# Substitutions in a minibinder against histone acetyltransferase p300

The target was histone acetyltransferase p300.

Target sequence: MDSSSSSSSSSSSSSEDKKPELKLEPREEEGGRGRHPPPDLPGQSKRKIFKPEELRQSLMPTLEALYRQDPESLPFRQPVDPQLLGIPDYFDIVKNPMDLSTIKRKLDTGQYQEPWQYVDDIWLMFNNAWLYNRKTSRVYKYCSKLAEVFEDMPSRGWGTAAGGR

Starting minibinder: LEGMTLAEKREYVRRMVKKYRKIIEAPPPSPEDAARGFDEEEVDRKLEVFLDKMEENGGSPEHVIFNFFYLLFAQ

This is the structural model for those sequences.
Amino acid sequence: MDSSSSSSSSSSSSSEDKKPELKLEPREEEGGRGRHPPPDLPGQSKRKIFKPEELRQSLMPTLEALYRQDPESLPFRQPVDPQLLGIPDYFDIVKNPMDLSTIKRKLDTGQYQEPWQYVDDIWLMFNNAWLYNRKTSRVYKYCSKLAEVFEDMPSRGWGTAAGGR
Amino acid sequence: LEGMTLAEKREYVRRMVKKYRKIIEAPPPSPEDAARGFDEEEVDRKLEVFLDKMEENGGSPEHVIFNFFYLLFAQ
């Protein structure tokens, strides 16, 4: 097991491109639904309940800021369609596709319970693009620009909930 | 809205792609690419292939437009 498929993932460091050095801590989540909920112990005040409309109102401006990046957002505005694009290996490499329209729909329909789930989807979208595309392509470079824009957004009293505590 | 014929969908997609033409026509990074005429005619030919696939598969114009930009920018 030690030299199995997991060892191949460890060797991927040979191309520590732009994505791993960002200060944001992308969740390399395999579970896909945020790492795991905090314990439900009495006296733990970590359980802030976010109403869907509060999340939408606080998070939607950050999503709109990504949409406004022109031309950098254009490849990310609809789900990648591997059959249309002629890239049949896409789903072999990208196991959990994500794009701006899917994130918008999840936000509009209350599918996020906490801001970190939204941030995880944003980073999933970026990590997919950095993983699949060559570093020289405009898709890769535009992804990096979107990530810069996203990292430069101040998180004043929304996603980190009163300062990230 | 809904109810566009296929011909109307094709023209809508062409118009939206043309709206972004200045960005697509940005100078290529090398003179060799520019010398190959890698600009307007090649983009138009690629778009027509995508539009033919939209007819075959019934895709929405938005889906076609933004996947076409993905194709162009993945090069």

All structures and outcomes here were predicted by computation, and none was measured in an experiment.

## 1. Positions 69 and 73

The first variant changed F to L at position 69 and F to A at position 73, both in binder helix 4. Both rings touched target L74; F73 also met target P75, R138 and Y142 and formed backbone hydrogen bonds with R138 and V139.

Computed binding went up, and this became the working design. L69 still touched target L74, now joined by binder I24, while A73 kept only the backbone bonds. Removing aromatic bulk may have let the helices settle closer, though neither substitution was tested alone.

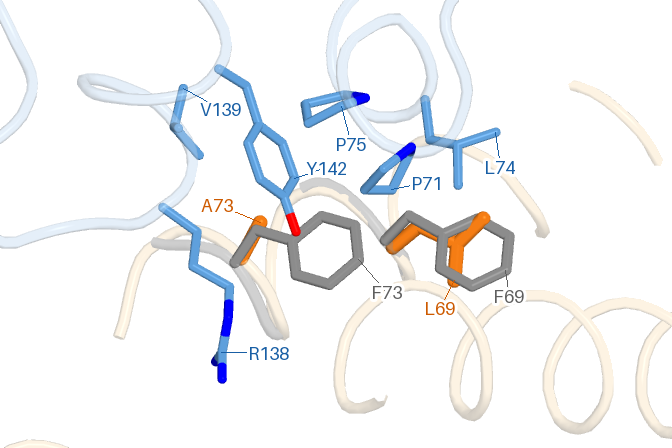
F to L at position 69 and F to A at position 73, with old side chains gray, new ones orange, and target residues including L74, P75 and R138 blue. Here and below, any dashes link polar atoms that lie close in one sampled model; a bond that most other predictions lack is treated as absent in the text.

## 2. Positions 21 and 59

Next came R to I at position 21 in helix 1 and G to L at loop position 59. Neither original residue had a persistent target contact.

Predicted affinity increased, and both substitutions were carried forward. L59 reached target L84, whereas I21 stayed out of contact. Extra hydrophobic cover for L84 was the likelier explanation, although I21 could have contributed indirectly.

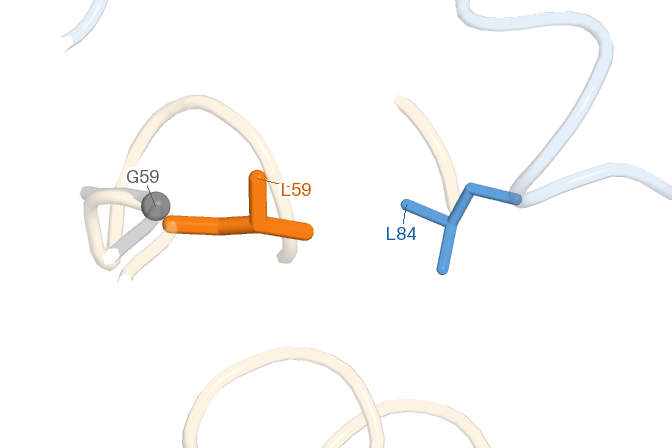
G to L at position 59, with target L84.

## 3. Position 73

The substitution was A to V at position 73, where alanine held target R138 and V139 through its backbone.

Computed binding stayed level, so A73 remained. Valine preserved those bonds and added contact with target P75, R138, V139 and Y142, apparently for no net benefit.

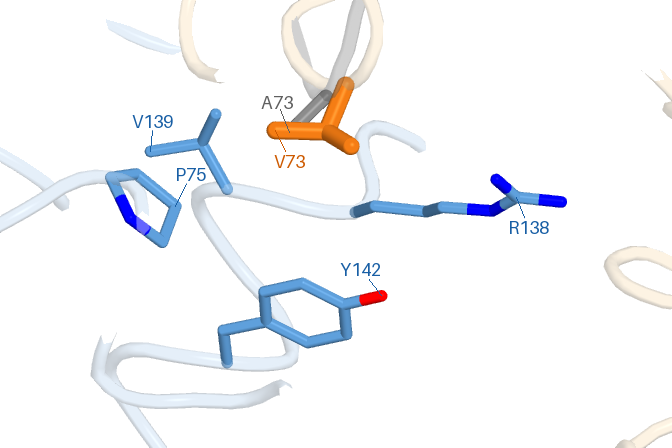
A to V at position 73, with target P75, R138, V139 and Y142.

## 4. Position 74

In helix 4, A to T at position 74 replaced a residue that only grazed target N133, S137 and V139.

Predicted affinity was essentially unchanged, and the working design stood. Threonine remained just as peripheral, probably leaving its hydroxyl without a useful partner.

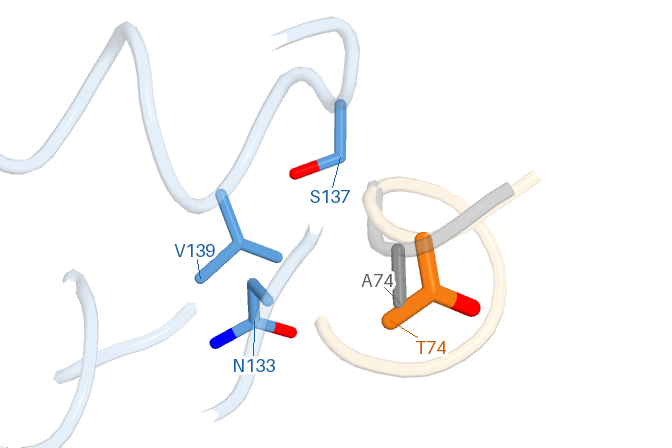
A to T at position 74, with target N133, S137 and V139.

## 5. Positions 53 and 71

This variant combined K to M at position 53 in helix 3 with L to W at position 71 in helix 4. The original residues rested against target L84 and L85, respectively.

It was expected to bind about equally well and was set aside. M53 touched target Q83 as well as L84, but W71 only brushed L85. A small gain and loss may have cancelled.

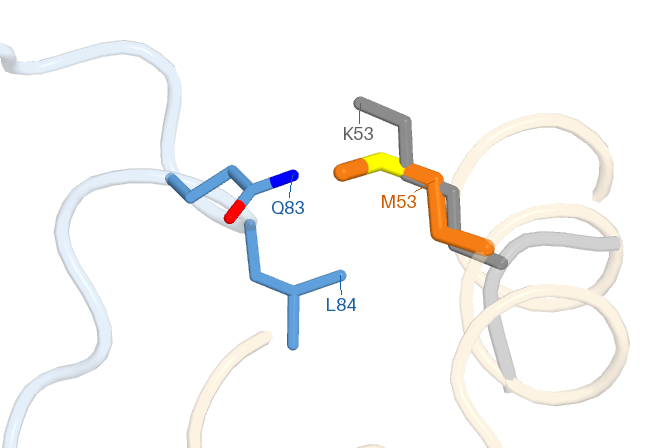
K to M at position 53, with target Q83 and L84.

## 6. Positions 23 and 73

I to K at position 23 in helix 1 accompanied A to L at position 73. I23 had touched target D70 and P71, and A73 had bonded to the backbone of target R138 and V139.

Computed binding held steady, and neither was kept. K23 formed a salt bridge with target D70 but left P71, possibly an even trade. L73 retained the backbone bonds and leaned against target P75, R138 and Y142.

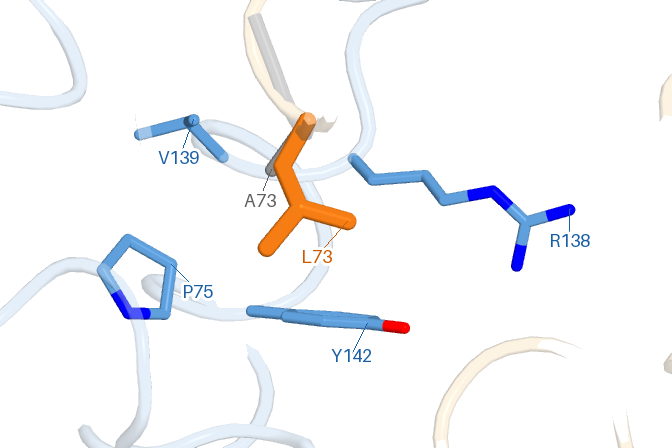
A to L at position 73, with target P75, R138, V139 and Y142.

## 7. Position 46

K to Y at position 46 altered a helix 3 residue with no lasting target contact.

Predicted affinity stayed about the same, and K46 was retained. Tyrosine found no partner either, suggesting that this site lay outside the interface.

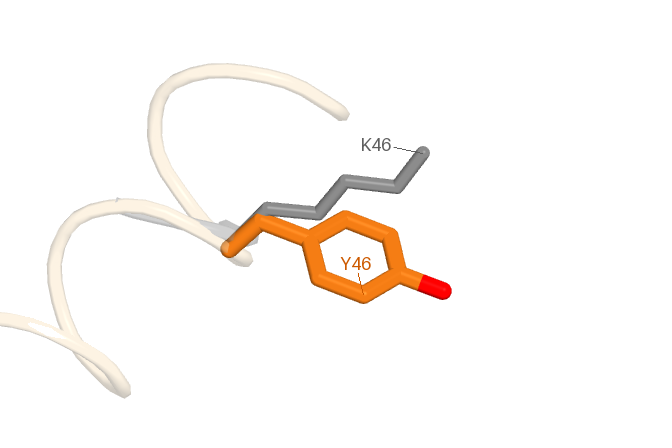
K to Y at position 46, with no target residue near enough to draw.

## 8. Positions 23 and 73

Here I to L at position 23 was paired with A to E at position 73. I23 lay against target D70 and P71, while A73 made its backbone bonds to target R138 and V139.

The pair left computed binding where it was and was dropped. L23 kept only target D70, and binder L69 lost target L74. E73 maintained the backbone bonds and touched target P75, R138 and Y142, without a salt bridge. Those backbone bonds seemed to matter more than added side-chain contact.

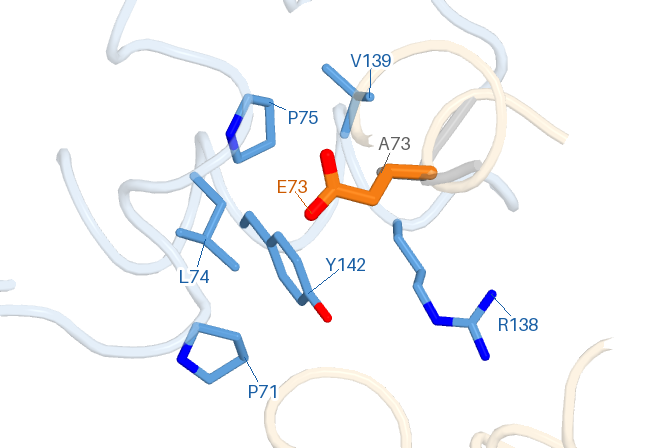
A to E at position 73, with target residues including P75, R138 and Y142.

## 9. Positions 70 and 73

Helix 4 received Y to V at position 70 and A to Y at position 73. Y70 nestled among target P75, V80, L85 and V139 and hydrogen-bonded to N133; A73 bonded to the backbone of target R138 and V139.

The combination was predicted to weaken binding and was discarded. V70 reached only target P75 and L85, while Y73 kept the backbone bonds and touched R138. In the binder, I24 and E25 gained polar contacts with target R138, but Y20 lost its bond to target R77 and I23 left target D70 and P71. Losing tyrosine's reach and hydroxyl at 70 was a plausible cause, though a ring at 73 may also have hurt.

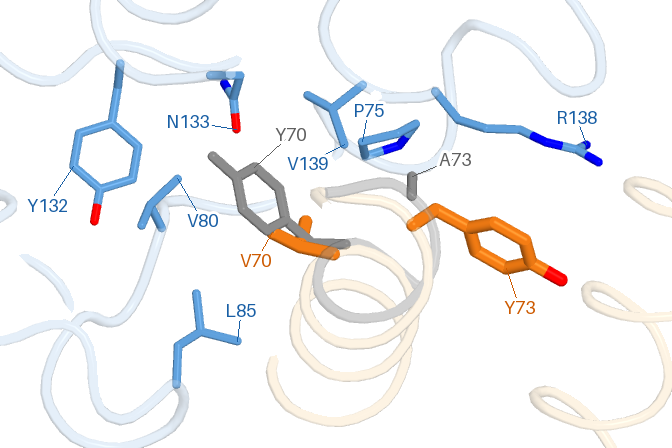
Y to V at position 70 and A to Y at position 73, with target residues including P75, V80, L85, N133 and R138.

## 10. Positions 50 and 59

The substitutions were F to Y at position 50 in helix 3 and L to M at position 59. Both original residues touched target L84, and F50 also touched L85.

No real change in affinity was predicted, so neither was adopted. Y50 traded target L85 for a hydrogen bond to the L84 backbone. Both new side chains still covered L84, which may have sufficed.

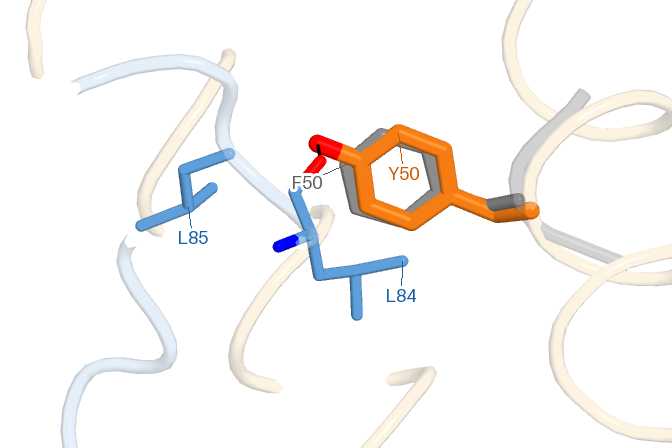
F to Y at position 50, with target L84 and L85.

## 11. Position 66

F to K at position 66 replaced a helix 4 ring lying across target L74, R77 and Q78.

Computed binding went down sharply, and F66 stayed. Lysine kept target R77 and Q78 but lost L74. Binder L69 also left L74, binder I23 left target D70, and binder Y20 lost its bond to target R77. A flexible, charged chain probably could not replace the ring's hydrophobic surface, particularly beside an arginine.

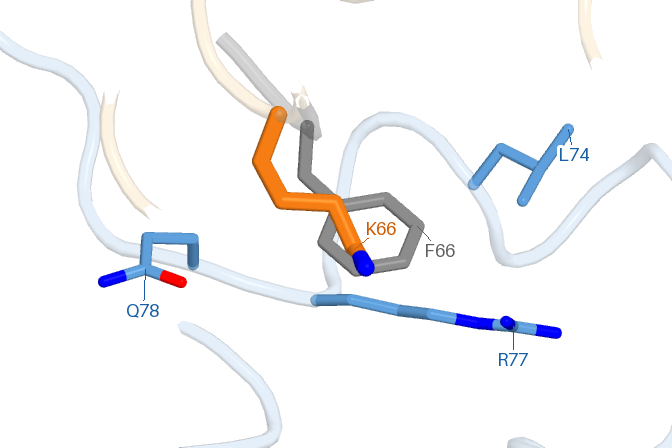
F to K at position 66, with target L74, R77 and Q78.

## 12. Position 69

This variant made L to Q at position 69, where leucine sat against target L74.

Predicted affinity decreased, and leucine was retained. Glutamine made no stable target contact and the binder shifted. Binder Y20, I23 and I24 lost contacts with target R77, D70 and L74, respectively, while binder F66 gained target P75 and binder N67 gained target L85. L74 appeared to need a nonpolar neighbour here.

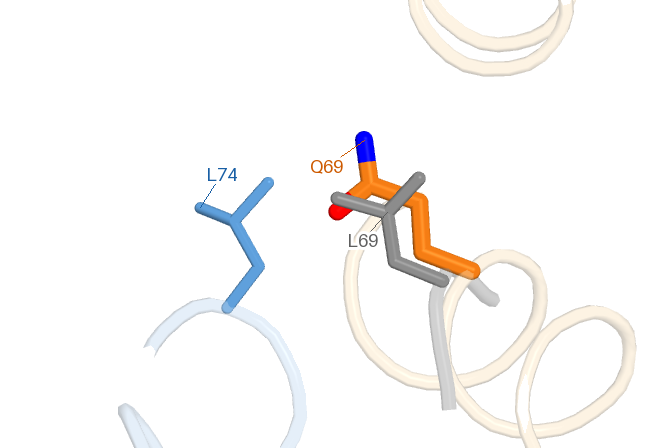
L to Q at position 69, with target L74.

## 13. Positions 24 and 38

I to E at position 24 in helix 1 came with F to D at loop position 38. I24 had touched target P71, L74 and R138, and F38 had touched R138.

Computed binding was comparable, and the working design was unchanged. E24 kept target P71, formed a salt bridge with R138 and hydrogen-bonded to Y142; binder L72 gained a backbone bond to R138. D38 lost contact, and binder I23 left target P71. Polar gains may have balanced lost packing.

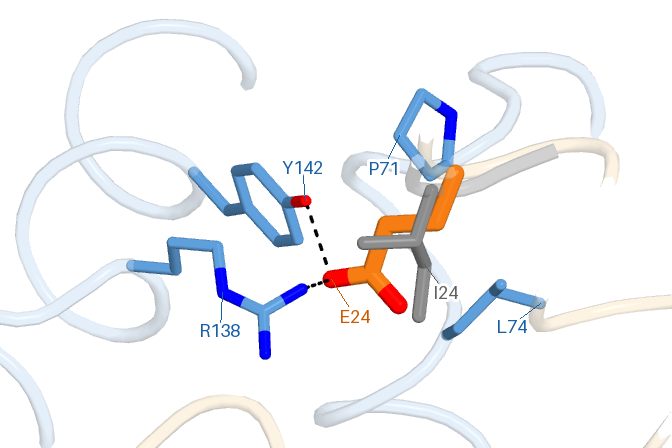
I to E at position 24, with target P71, L74, R138 and Y142.

## 14. Positions 67 and 71

Helix 4 was given N to F at position 67 and L to V at position 71. N67 had hydrogen-bonded to the backbone of target P79 and D81 and touched D81 and L84; L71 had touched target L85.

This variant was expected to be a much weaker binder and was discarded. It could not be placed reliably on the target, so its contacts were unknown. Phenylalanine cannot make asparagine's side-chain hydrogen bonds and may have crowded the site, but a contribution from V71 could not be excluded.

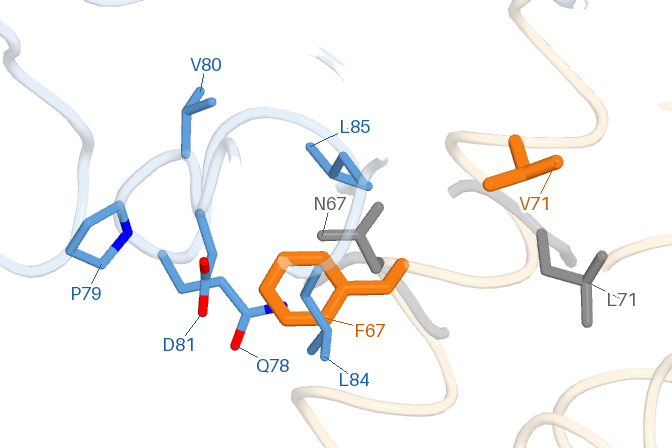
N to F at position 67 and L to V at position 71, with target residues including P79, D81, L84 and L85.

## 15. Positions 36 and 50

R to A at loop position 36 was combined with F to W at position 50. R36 sat near the similarly charged target R138, and F50 touched target L84 and L85.

Predicted affinity hardly moved, and neither was kept. A36 only skimmed R138, W50 retained both leucines, and binder N67 lost its packing against target L84. The charge repulsion may have been minor, or its relief offset.

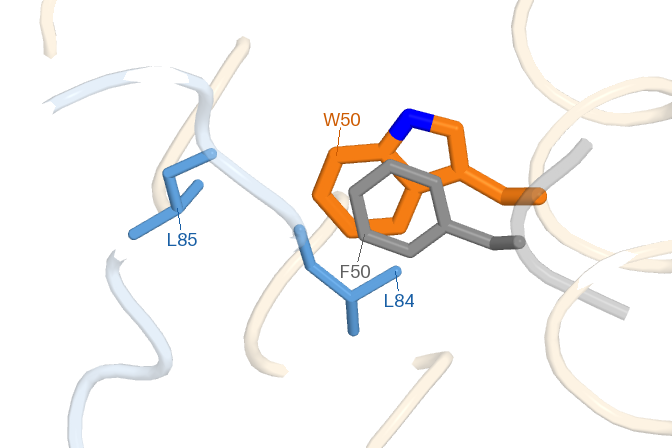
F to W at position 50, with target L84 and L85.

## 16. Positions 20 and 38

This variant carried Y to D at position 20 in helix 1 and F to K at position 38. Y20 touched target L74 and hydrogen-bonded to R77, while F38 rested on target R138.

The pair was predicted to diminish binding and was dropped. D20 still touched L74 but lacked the R77 bond, and K38 had no consistent contact. Aspartate may have been too short and polar for its site, and lysine may have been repelled by R138; the effects were not separated.

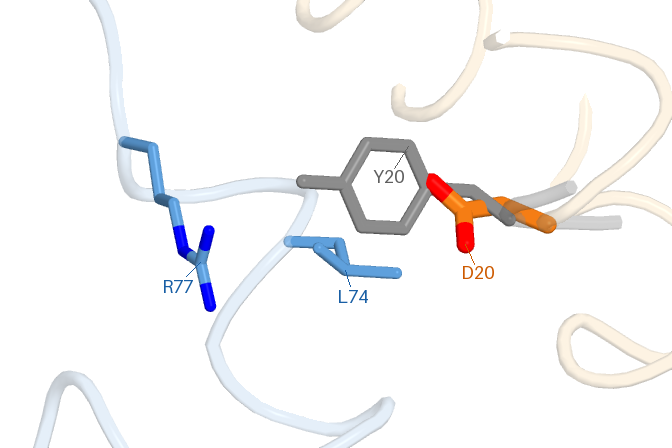
Y to D at position 20, with target L74 and R77.

## 17. Positions 50 and 58

F to L at position 50 was paired with G to A at loop position 58. F50 touched target L84 and L85, while G58 had no regular target partner.

Computed binding remained similar, so the working design stood. L50 kept only L84, and A58 made no contact. Binder L71 left target L85 and binder Y20 lost its bond to target R77, suggesting that neither contact was indispensable.

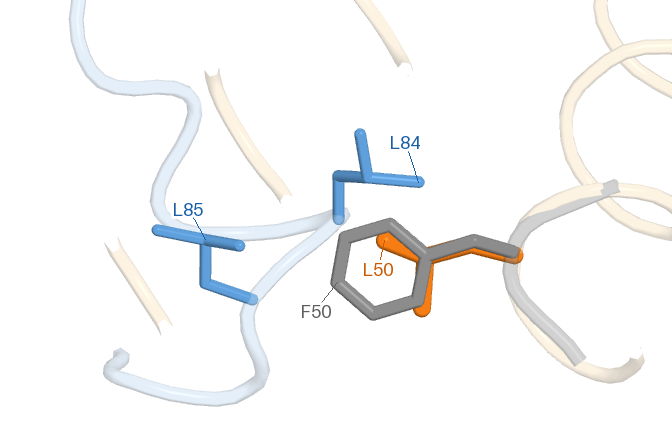
F to L at position 50, with target L84 and L85.

## 18. Position 27

P to K at position 27 replaced a loop residue that had no sustained target contact.

The substitution was predicted to strengthen binding and entered the working design. K27 lay against target P71 and formed a salt bridge with E72. Binder P29 also reached target R138 and K141, and binder S30 hydrogen-bonded to K141. Charge pairing probably helped, and removing the rigid proline may have let the loop approach.

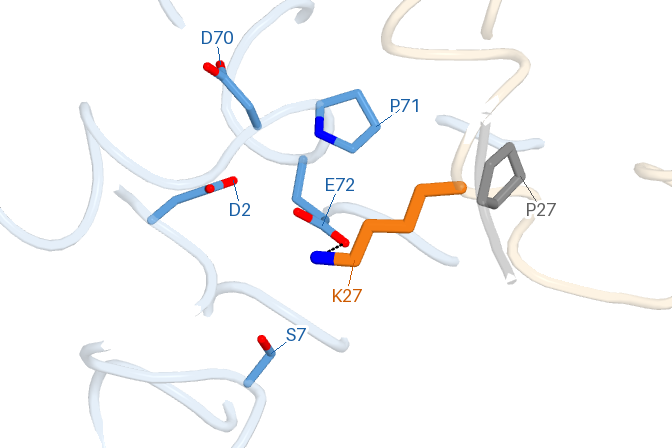
P to K at position 27, with target residues including D70, P71 and E72.

## 19. Position 66

F to Y at position 66 added a hydroxyl to the ring that touched target L74, R77 and Q78.

Predicted affinity was about equal, and F66 was retained. Tyrosine preserved those contacts and added a hydrogen bond to R77, implying that the ring itself did most of the work.

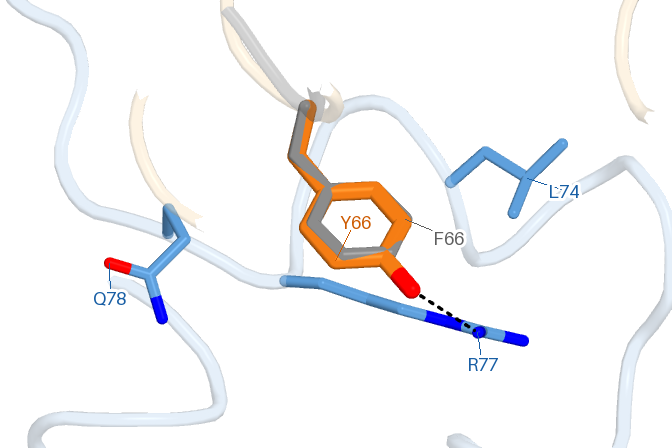
F to Y at position 66, with target L74, R77 and Q78.

## The final design and what the predictions favored

Variant 18 was the best design, with computed binding far above that of the start. It carried R to I at position 21, P to K at position 27, G to L at position 59, F to L at position 69 and F to A at position 73.

Final sequence: LEGMTLAEKREYVRRMVKKYIKIIEAKPPSPEDAARGFDEEEVDRKLEVFLDKMEENGLSPEHVIFNFLYLLAAQ

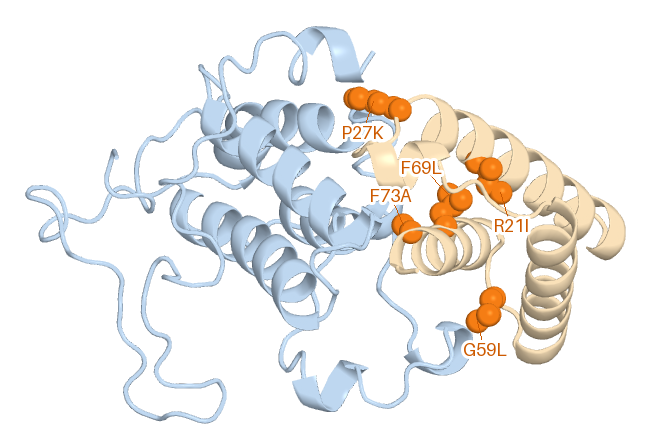
The whole final complex, with the target pale blue, the binder pale orange and side chains that differ from the start as orange spheres.

The predictions favored an interface carried by binder helix 4. They preferred F or Y at position 66 and leucine at 69, both against target L74. They also supported keeping N67, whose amide bonded to the target backbone, and Y70, which joined hydrophobic packing to a bond with target N133, though both were changed only in paired substitutions.

Around this core, the favored design had Y20 beside target L74 and R77, lysine at 27 near the acidic target E72, and hydrophobic side chains at 50 and 59 over target L84. Position 50 tolerated F, Y, W or L, and 59 tolerated L or M. Alanine sufficed at 73, where the backbone made the hydrogen bonds.

The predictions argued most directly against lysine at 66 and glutamine at 69, which gave up hydrophobic contact with target L74. Less certainly, paired substitutions argued against a bulky nonpolar residue at 67, a short one at 70, an aromatic ring at 73, and aspartate at 20 together with lysine at 38.